# Substitutions in a nanobody against an MmcQ/YjbR family protein

The target is an MmcQ/YjbR family DNA-binding protein from Rhizobiaceae.

Target sequence: MLLARLQRLAEDLPGVETGTSYGTPALKVAGKLFLRIKDAQTLVLMAPMDEKERLIEMAPGIYYETDHYKGWPALLVRAAAIDDAELRHRMAEAWRFKAPAKLRKLT

Starting nanobody, numbered sequentially along the chain: EVQLVESGGGLVQPGRSLTLSCAASGFDVSSNAMGWYRQAPGKQRELVAAIFGGFTEYADSVKGRFTISRDNAKNSIYLQMNSLRPEDTALYYCAANFRFVRREAYWGQGTQVTVSS

Predicted complex (target, then binder):
């Protein structure tokens, strides 16, 4: 279950709030979106442009973008293709990308 | 006060259908993650179906047979259960999860579904 999986993997991240974005679940820190469920197979993770490009190049079976996200610091992730250890790391990095310095020091 | 009241359980033959209802008070179902859980005798409680915003999700064992839905005007969620099997026999609970990451969940008392010849 994707919702339960994300809840479990985010439990150690400080200051995480929940909400919706485009009618689906979203995780935010200090009001800033860092993860959204696009659908049951697809996550949207915030990432700096250079990191996004590297991840798509290294693992195109997991990470990709569509035209809608070109030029935007957001990365599409195939939820069934990424294991929990890698997803936990990617969620933490997306959180760090959006979190204020005060919260980042707690990690 | 938060309350969740399940109804619609019963004894049915294999292949039949039931609709479970969960009436919520004290909060809006439209603003929270809502789910149906079940606990079979001798087993751990498991998440069967979830709804949050326009997103729905199902356990593999019920995909294509069960449908979760929400009626905001009645502040209720439902579980339509089709093609019922003996292994669907369980106590079914409605749940609300207010703090997704912290798991501040509220539960109803449950409604029994028994699928037997």
């Amino acid at each position: 279950m994707l919702l339960a999986r994300l809840q479990r993997l985010a439990e150690d991240l400080p200051g995480v709030e929940t909400g919706t974005s485009y009618g689906t679940p979203a995780l935010k820190v200090a009001g800033k979106l860092f993860l959204r469920i696009k659908d049951a197979q697809t996550l949207v993770l915030m990432a700096p442009m250079d990191e996004k490009e590297r991840l798509i190049e290294m693992a195109p079976g997991i990470y990709y973008e569509t035209d809608h996200y070109k030029g935007w610091p957001a990365l599409l992730v195939r939820a069934a293709a990424i294991d929990d250890a890698e997803l936990r790391h990617r969620m933490a990095e997306a959180w760090r990308f959006k979190a204020p310095a005060k919260l980042r020091k707690l990690t | 006060e938060v309350q969740l009241v399940e109804s619609g359980g019963g004894l049915v033959q294999p292949g039949r259908s039931l609709t479970l209802s969960c009436a919520a008070s004290g909060f809006d179902v439209s603003s929270n993650a809502m789910g149906w859980y079940r606990q079979a005798p001798g087993k751990q409680r498991e998440l069967v179906a979830a709804i949050f915003g326009g997103f729905t999700e199902y356990a593999d064992s019920v995909k294509g047979r069960f449908t979760i839905s929400r009626d905001n005007a009645k502040n209720s969620i439902y579980l339509q259960m089709n093609s019922l099997r003996p292994e669907d026999t369980a106590l079914y609970y409605c749940a609300a999860n207010f703090r997704f990451v912290r798991r501040e969940a509220y539960w109803g008392q449950g409604t029994q579904v028994t699928v037997s010849s």

All structures and binding effects here are computed predictions, not measurements.

## Trial 1: Threonine in place of Phe55

With threonine in place of Phe55 in CDR2, predicted affinity falls below that of the starting nanobody, which serves as the reference. The phenyl ring rests on a hydrophobic patch formed by target Leu3, Pro25, Ile37 and Ala40. The variant cannot be placed reliably, perhaps because threonine is too small and polar to cover that patch.

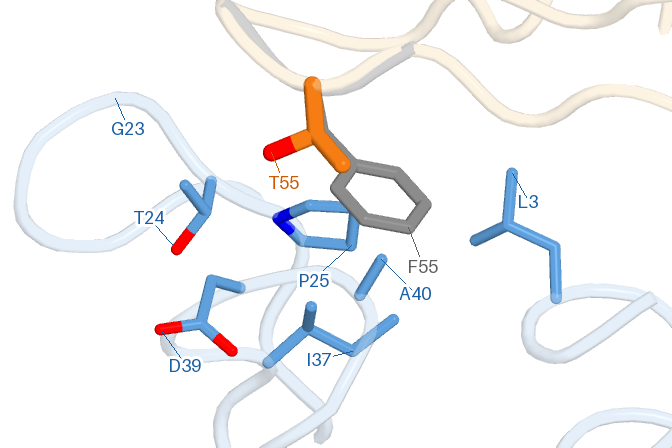
Threonine (orange) in place of Phe55 (gray), overlaid on the reference pose, with target residues including Leu3, Pro25, Ile37 and Ala40 in blue. Here and below, any dashes link polar atoms that lie close in one sampled model; the text counts only contacts that most of the models share.

## Trial 2: Tryptophan in place of Phe52, glutamine in place of Gly54

When CDR2 takes tryptophan in place of Phe52 and glutamine in place of Gly54, the modelled interface improves, and this variant becomes the reference. Phe52 packs only against target Pro25, whereas the larger indole also reaches Leu3, Thr18, Ala26 and Leu27 and donates a hydrogen bond to the Gly19 backbone. Gln54 keeps glycine's backbone bond to target Gly23 and adds packing there.

In CDR3, the Phe98 backbone now bonds to target Thr18, and Arg103 to the backbone of target Glu11. The contacts suggest a major role for tryptophan, but this trial does not separate the substitutions.

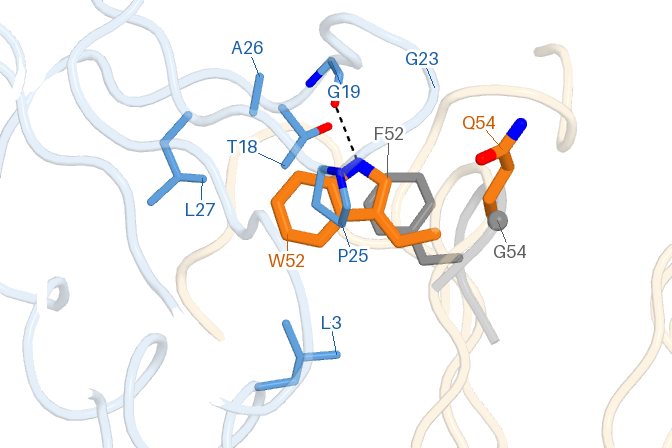
Tryptophan in place of Phe52 and glutamine in place of Gly54, with target Leu3, Thr18, Gly19, Gly23 and Pro25.

## Trial 3: Threonine in place of Trp52, asparagine in place of Val101

Threonine in place of Trp52, with asparagine in place of Val101 in CDR3, gives a much poorer predicted binder. In the reference, Trp52 spans the target surface from Leu3 to Leu27, and Val101 lies against target Glu11. The variant has no dependable pose. Losing the indole is a plausible cause, though asparagine may contribute.

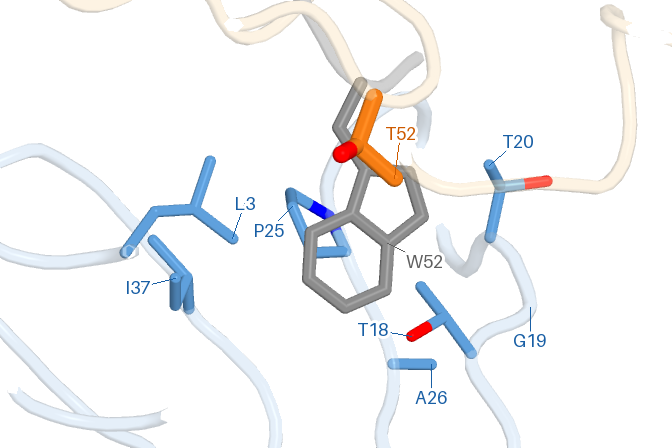
Threonine in place of Trp52, with target Leu3, Thr18, Gly19 and Pro25.

## Trial 4: Lysine in place of Glu57

Lysine in place of Glu57 in CDR2 is predicted to be strongly deleterious. Glutamate sits against target Met1 and Leu2 and hydrogen-bonds to the backbone of Leu2 and Leu3, where a helix begins. Exposed amides at a helix start suit a negatively charged acceptor. Lysine is a positive donor, which may explain why no convincing complex emerges.

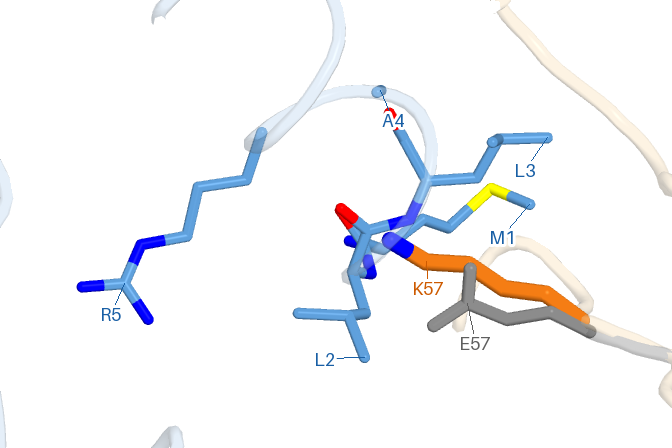
Lysine in place of Glu57, overlaid on the reference pose beside target Met1, Leu2 and Leu3.

## Trial 5: Alanine in place of Glu57

With alanine in place of Glu57, predicted affinity falls sharply. A methyl group cannot hydrogen-bond to the target's helix start, and the binding mode becomes uncertain. Since alanine adds no opposing charge, losing the glutamate side chain appears sufficient to do the damage.

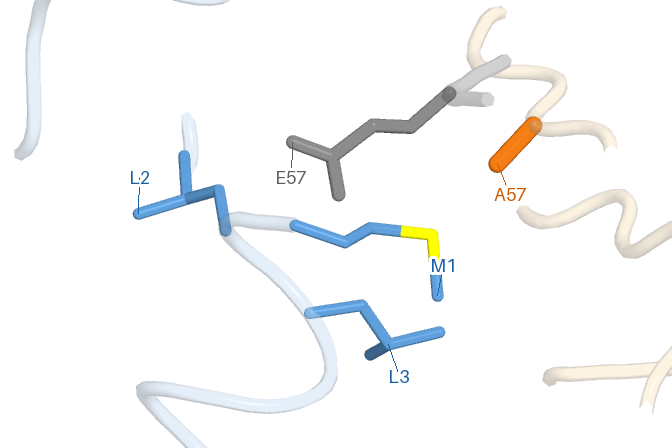
Alanine in place of Glu57, with target Met1, Leu2 and Leu3.

## Trial 6: Alanine in place of Gly53, glutamine in place of Arg99

For alanine in place of Gly53 in CDR2 and glutamine in place of Arg99 in CDR3, the predicted effect is negative. Glycine grazes target Thr20 and Gly23, while alanine presses against Thr24 and Pro25. Glutamine gives up arginine's faint contact with target Val16 and Glu17.

Backbone bonds from binder Gln54 to target Gly23 and from binder Phe98 to target Thr18 also disappear. Either substitution might shift the loops enough to outweigh the added packing.

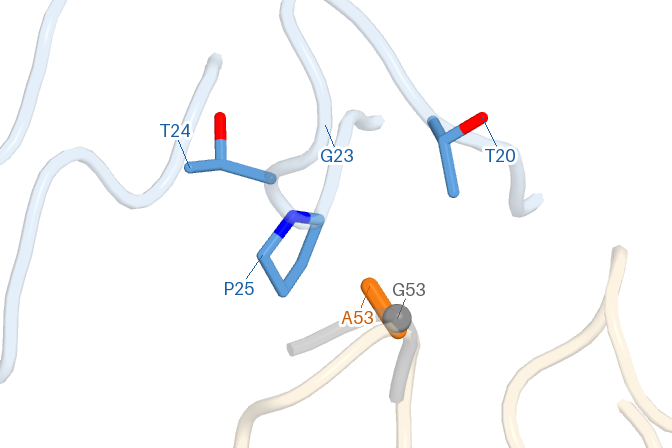
Alanine in place of Gly53, with target Thr20, Gly23, Thr24 and Pro25.

## Trial 7: Histidine in place of Arg103

Histidine in place of Arg103 in CDR3 is predicted to be neutral, and the reference keeps arginine. The bond to the target's Glu11 backbone goes, and histidine finds no lasting partner. Other contacts rearrange, with both gains and losses, so arginine's bond seems dispensable.

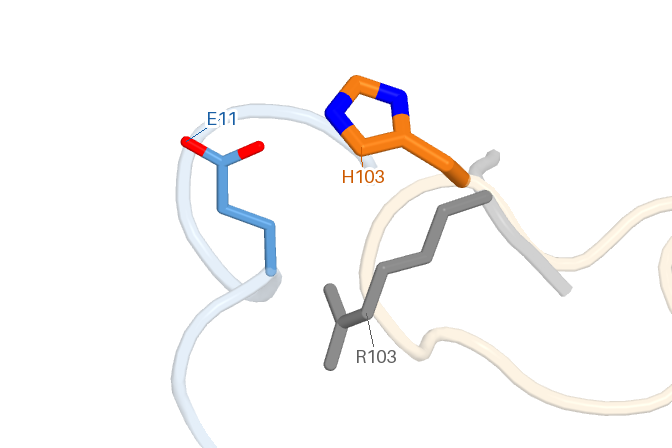
Histidine in place of Arg103, with target Glu11.

## Trial 8: Isoleucine in place of Trp52, arginine in place of Val101

With isoleucine in place of Trp52 and arginine in place of Val101, the modelled interface deteriorates severely. Isoleucine offers neither the indole's broad face nor its bond to target Gly19, and arginine is much longer than the valine beside target Glu11. Without a trustworthy pose or separate variants, their shares of the loss are unknown.

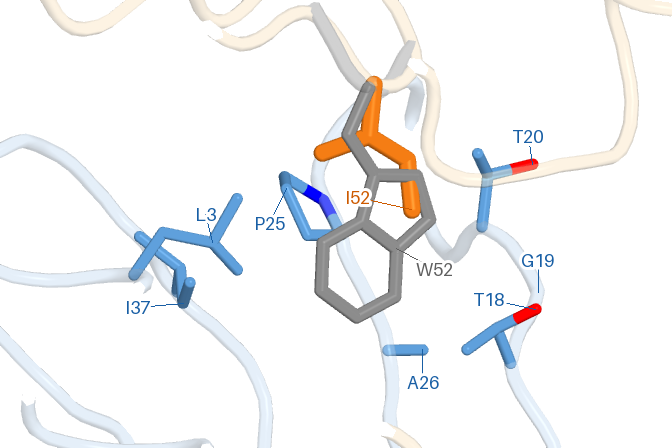
Isoleucine in place of Trp52, overlaid on the reference pose near target Leu3, Thr18, Gly19 and Pro25.

## Trial 9: Tyrosine in place of Phe98

Tyrosine in place of Phe98 in CDR3 leaves predicted affinity about level and is not retained. Backbone pairing with target Thr18 persists, although another bond to that residue goes. Binder Ala33 gains contact with target Thr18, and binder Tyr37 with target Gln7. Position 98 engages through its main chain, so an added hydroxyl probably matters little.

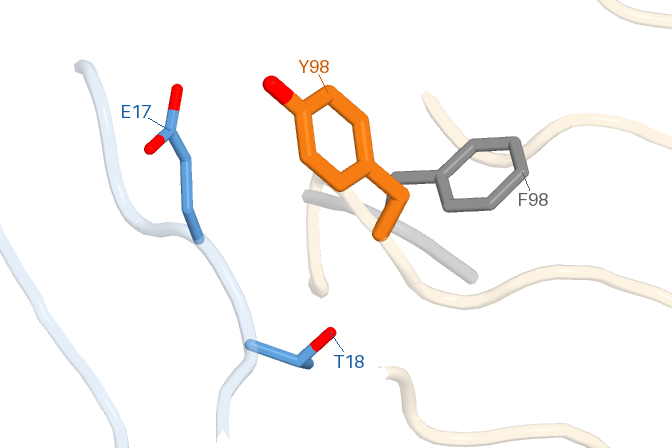
Tyrosine in place of Phe98, with target Glu17 and Thr18.

## Trial 10: Leucine in place of Phe98, tyrosine in place of Phe100

Combining leucine in place of Phe98 with tyrosine in place of Phe100 has a strongly negative predicted effect. In the reference, CDR3's Phe100 nestles between the target's helix (Leu6, Gln7, Ala10) and strands (Thr18, Leu27). The variant's placement is unresolved. A hydroxyl may fit poorly in this largely nonpolar site, but leucine could also unsettle the loop.

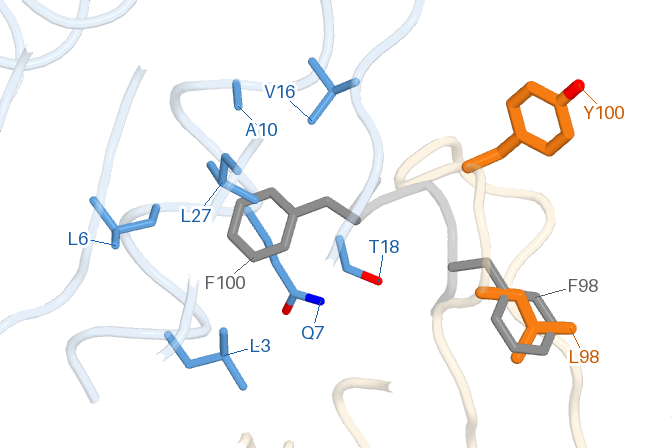
Tyrosine in place of Phe100 and leucine in place of Phe98, overlaid on the reference pose with target Leu6, Gln7, Ala10, Thr18 and Leu27.

## Trial 11: Histidine in place of Glu57

Histidine in place of Glu57 makes a far poorer predicted binder. No reliable arrangement replaces the one in which glutamate bonds to target Leu2 and Leu3. Histidine can form hydrogen bonds, but its mostly neutral ring apparently cannot stand in for a carboxylate.

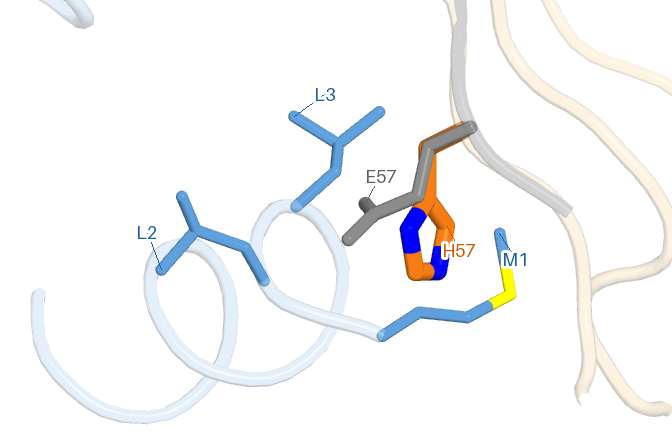
Histidine in place of Glu57, overlaid on the reference pose beside target Met1, Leu2 and Leu3.

## Trial 12: Valine in place of Trp52

With valine in place of Trp52, predicted affinity falls. Of tryptophan's target partners, only Pro25 remains, and binder Phe98 loses its backbone bonds to target Thr18. This suggests that the indole both fills its own site and helps seat CDR3.

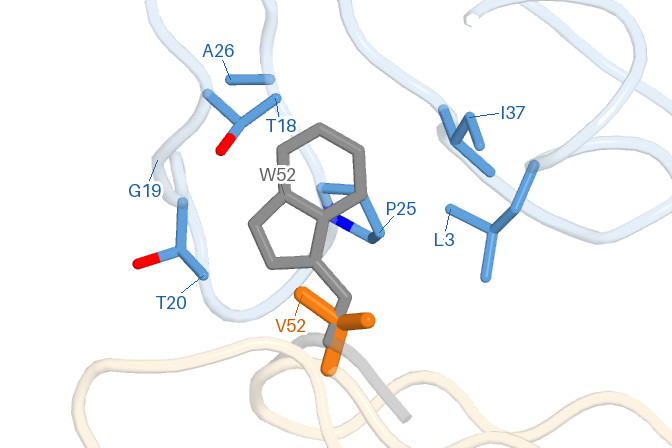
Valine in place of Trp52, with target Leu3, Thr18, Gly19 and Pro25.

## Trial 13: Tyrosine in place of Trp52

Tyrosine in place of Trp52 is predicted to be highly deleterious. Its hydrogen-bond donor sits differently from the indole's and may be unable to reach target Gly19. Aromatic character alone seems insufficient, though with no credible pose, contacts cannot explain why tyrosine fares worse than valine.

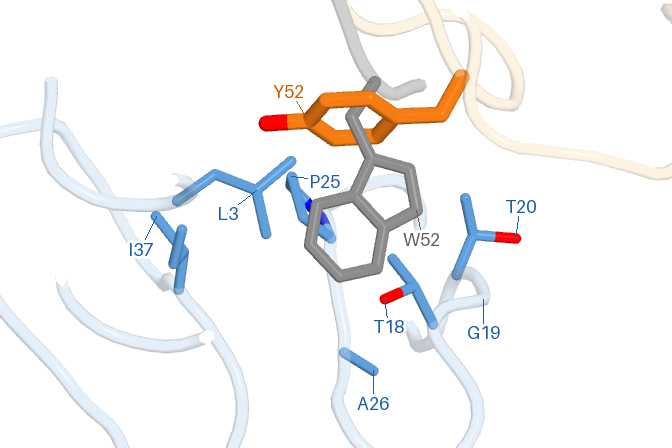
Tyrosine in place of Trp52, with target Leu3, Thr18, Gly19 and Pro25.

## Trial 14: Tyrosine in place of Ala105

With tyrosine in place of Ala105 in CDR3, predicted affinity rises sharply, making this the new reference. Alanine has no consistent target contact, and tyrosine only brushes target Gln7. Meanwhile, binder Trp52 loses target Ala26, and binder Arg103 its bond to target Glu11. These contacts do not explain so large a gain; the ring may help support the loop.

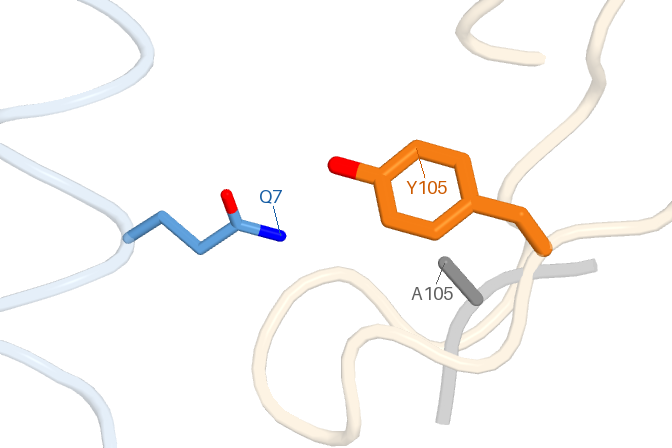
Tyrosine in place of Ala105, with target Gln7.

## Trial 15: Lysine in place of Val101

Lysine in place of Val101 is predicted to be beneficial and joins the reference. Valine leans on target Ala10, Glu11 and Val16, whereas lysine hydrogen-bonds to the backbone of Ala10, Glu11 and Leu13. The helix ends here, and its exposed carbonyls probably favor a positive amino group. Binder Arg102 also gains a salt bridge with target Glu11, while the Phe100 backbone loses its bond to target Gln7.

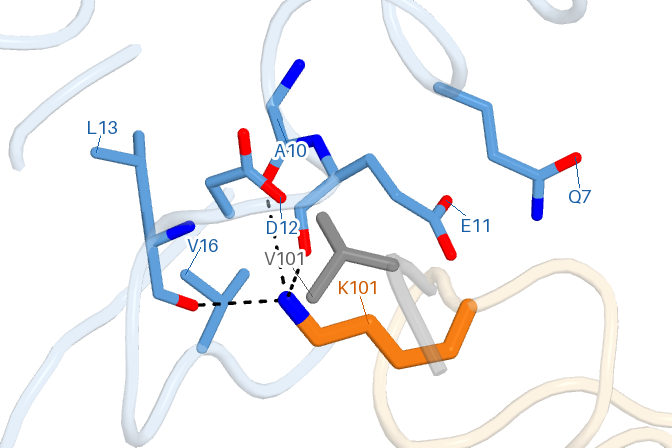
Lysine in place of Val101, with target Ala10, Glu11, Leu13 and Val16.

## Trial 16: Histidine in place of Asn97

When CDR3 carries histidine in place of Asn97, the modelled interface deteriorates greatly. Histidine preserves the backbone bond to target Thr18 and adds a bond to Gln7. However, binder Lys101 lets go of target Glu11 and Leu13, and binder Phe55 of target Leu3. The bulkier ring may gain its bond by displacing more valuable contacts.

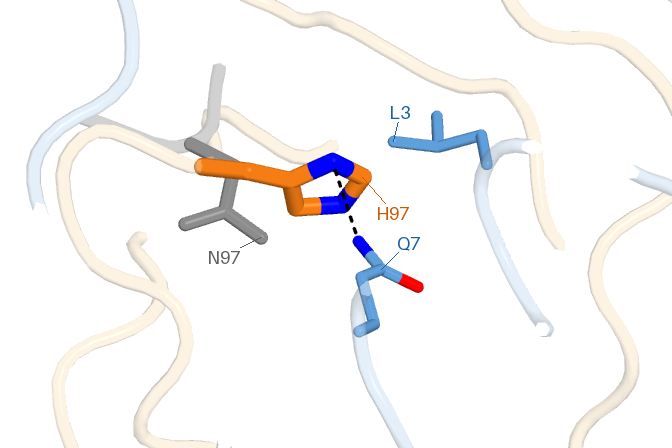
Histidine in place of Asn97, with target Leu3 and Gln7.

## Trial 17: Lysine in place of Phe98

The predicted effect of lysine in place of Phe98 is negative. The backbone bonds to target Thr18 survive, and binder Asn32 even adds a bond to that residue, so the contacts leave the decline unexplained. Given that tyrosine is tolerated, an aromatic ring here may help shape CDR3.

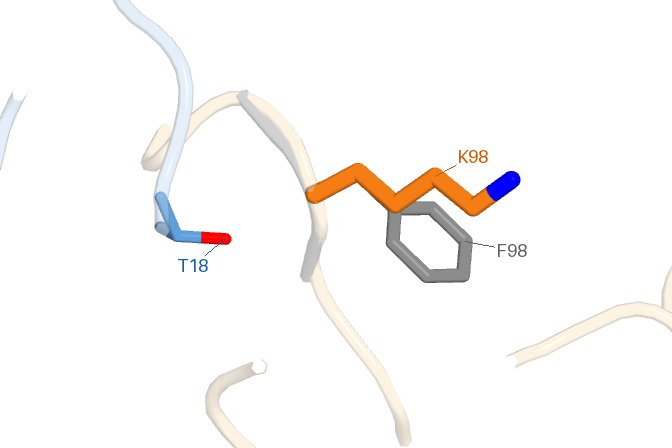
Lysine in place of Phe98, with target Thr18.

## Trial 18: Tyrosine in place of Asn32

Tyrosine in place of Asn32 in CDR1 yields a poorer predicted binder. Asparagine scarcely reaches target Thr18, while tyrosine packs against it. The contacts offer no clear cause, and more packing alone does not ensure a better prediction.

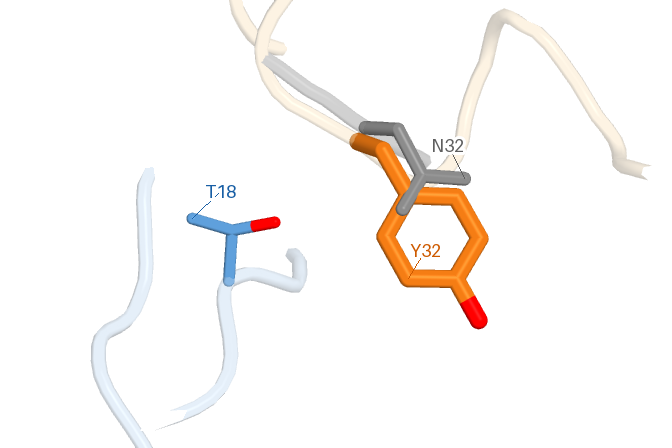
Tyrosine in place of Asn32, with target Thr18.

## Trial 19: Isoleucine in place of Phe55

Isoleucine in place of Phe55 is predicted to be deleterious. It keeps target Pro25 and Ile37 but exchanges Leu3 and Ala40 for the charged Asp39. Binder Gln54 also loses its packing against target Gly23. Despite added contacts elsewhere, a branched side chain seems to cover this patch less well than a flat ring.

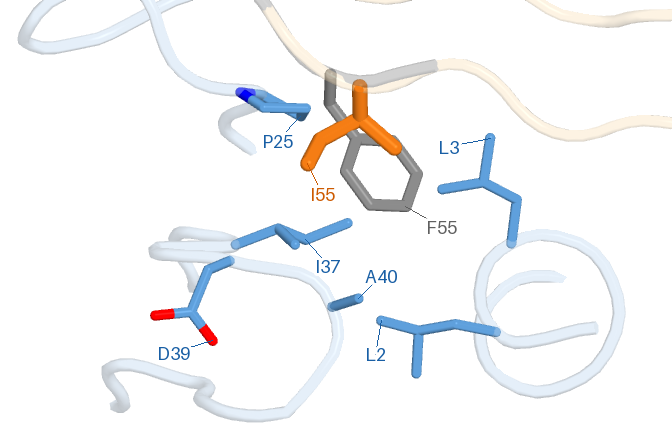
Isoleucine in place of Phe55, with target Leu3, Pro25, Ile37, Asp39 and Ala40.

## The design with Trp52, Gln54, Lys101 and Tyr105

The best design is the reference from trial 15, a far better predicted binder than the start, with a confidently modelled interface. It carries tryptophan in place of Phe52, glutamine in place of Gly54, lysine in place of Val101 and tyrosine in place of Ala105.

Final sequence: EVQLVESGGGLVQPGRSLTLSCAASGFDVSSNAMGWYRQAPGKQRELVAAIWGQFTEYADSVKGRFTISRDNAKNSIYLQMNSLRPEDTALYYCAANFRFKRREYYWGQGTQVTVSS

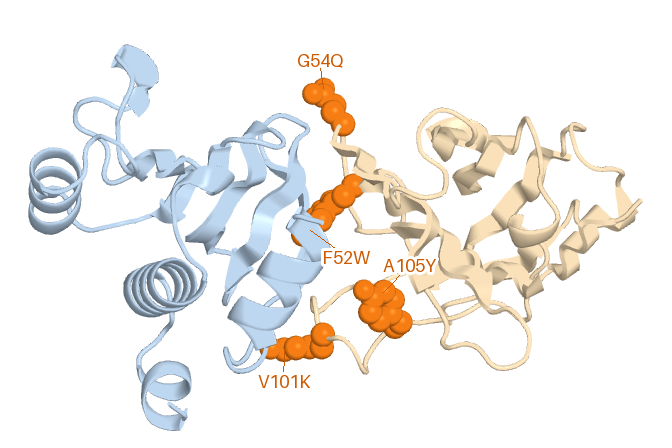
The whole final complex, with the target pale blue, the binder pale orange and side chains that differ from the start as orange spheres.

## What this target wants from a binder

The predictions favor complementary charges at both ends of the target's first helix: binder Glu57 at its start, by Leu2 and Leu3, and binder Lys101 at its end, around Ala10 to Leu13. Nearby, binder Arg102 pairs with target Glu11.

They also favor particular aromatic side chains. Binder Trp52 covers the target strands and bonds to Gly19, Phe55 covers the patch around target Ile37, and Phe100 sits between helix and strands. Tyrosine is strongly preferred to alanine at 105, and in the final model it packs against and hydrogen-bonds to target Gln7. Backbone bonds from binder Gln54 to target Gly23, and from binder Asn97 and Phe98 to target Thr18, support this packing, with tyrosine also tolerated at 98.

The predictions argue against lysine, alanine or histidine at 57, smaller residues or tyrosine at 52, threonine or isoleucine at 55, and lysine at 98. Histidine at 97 and tyrosine at 32 are disfavored too, even though each makes a new contact.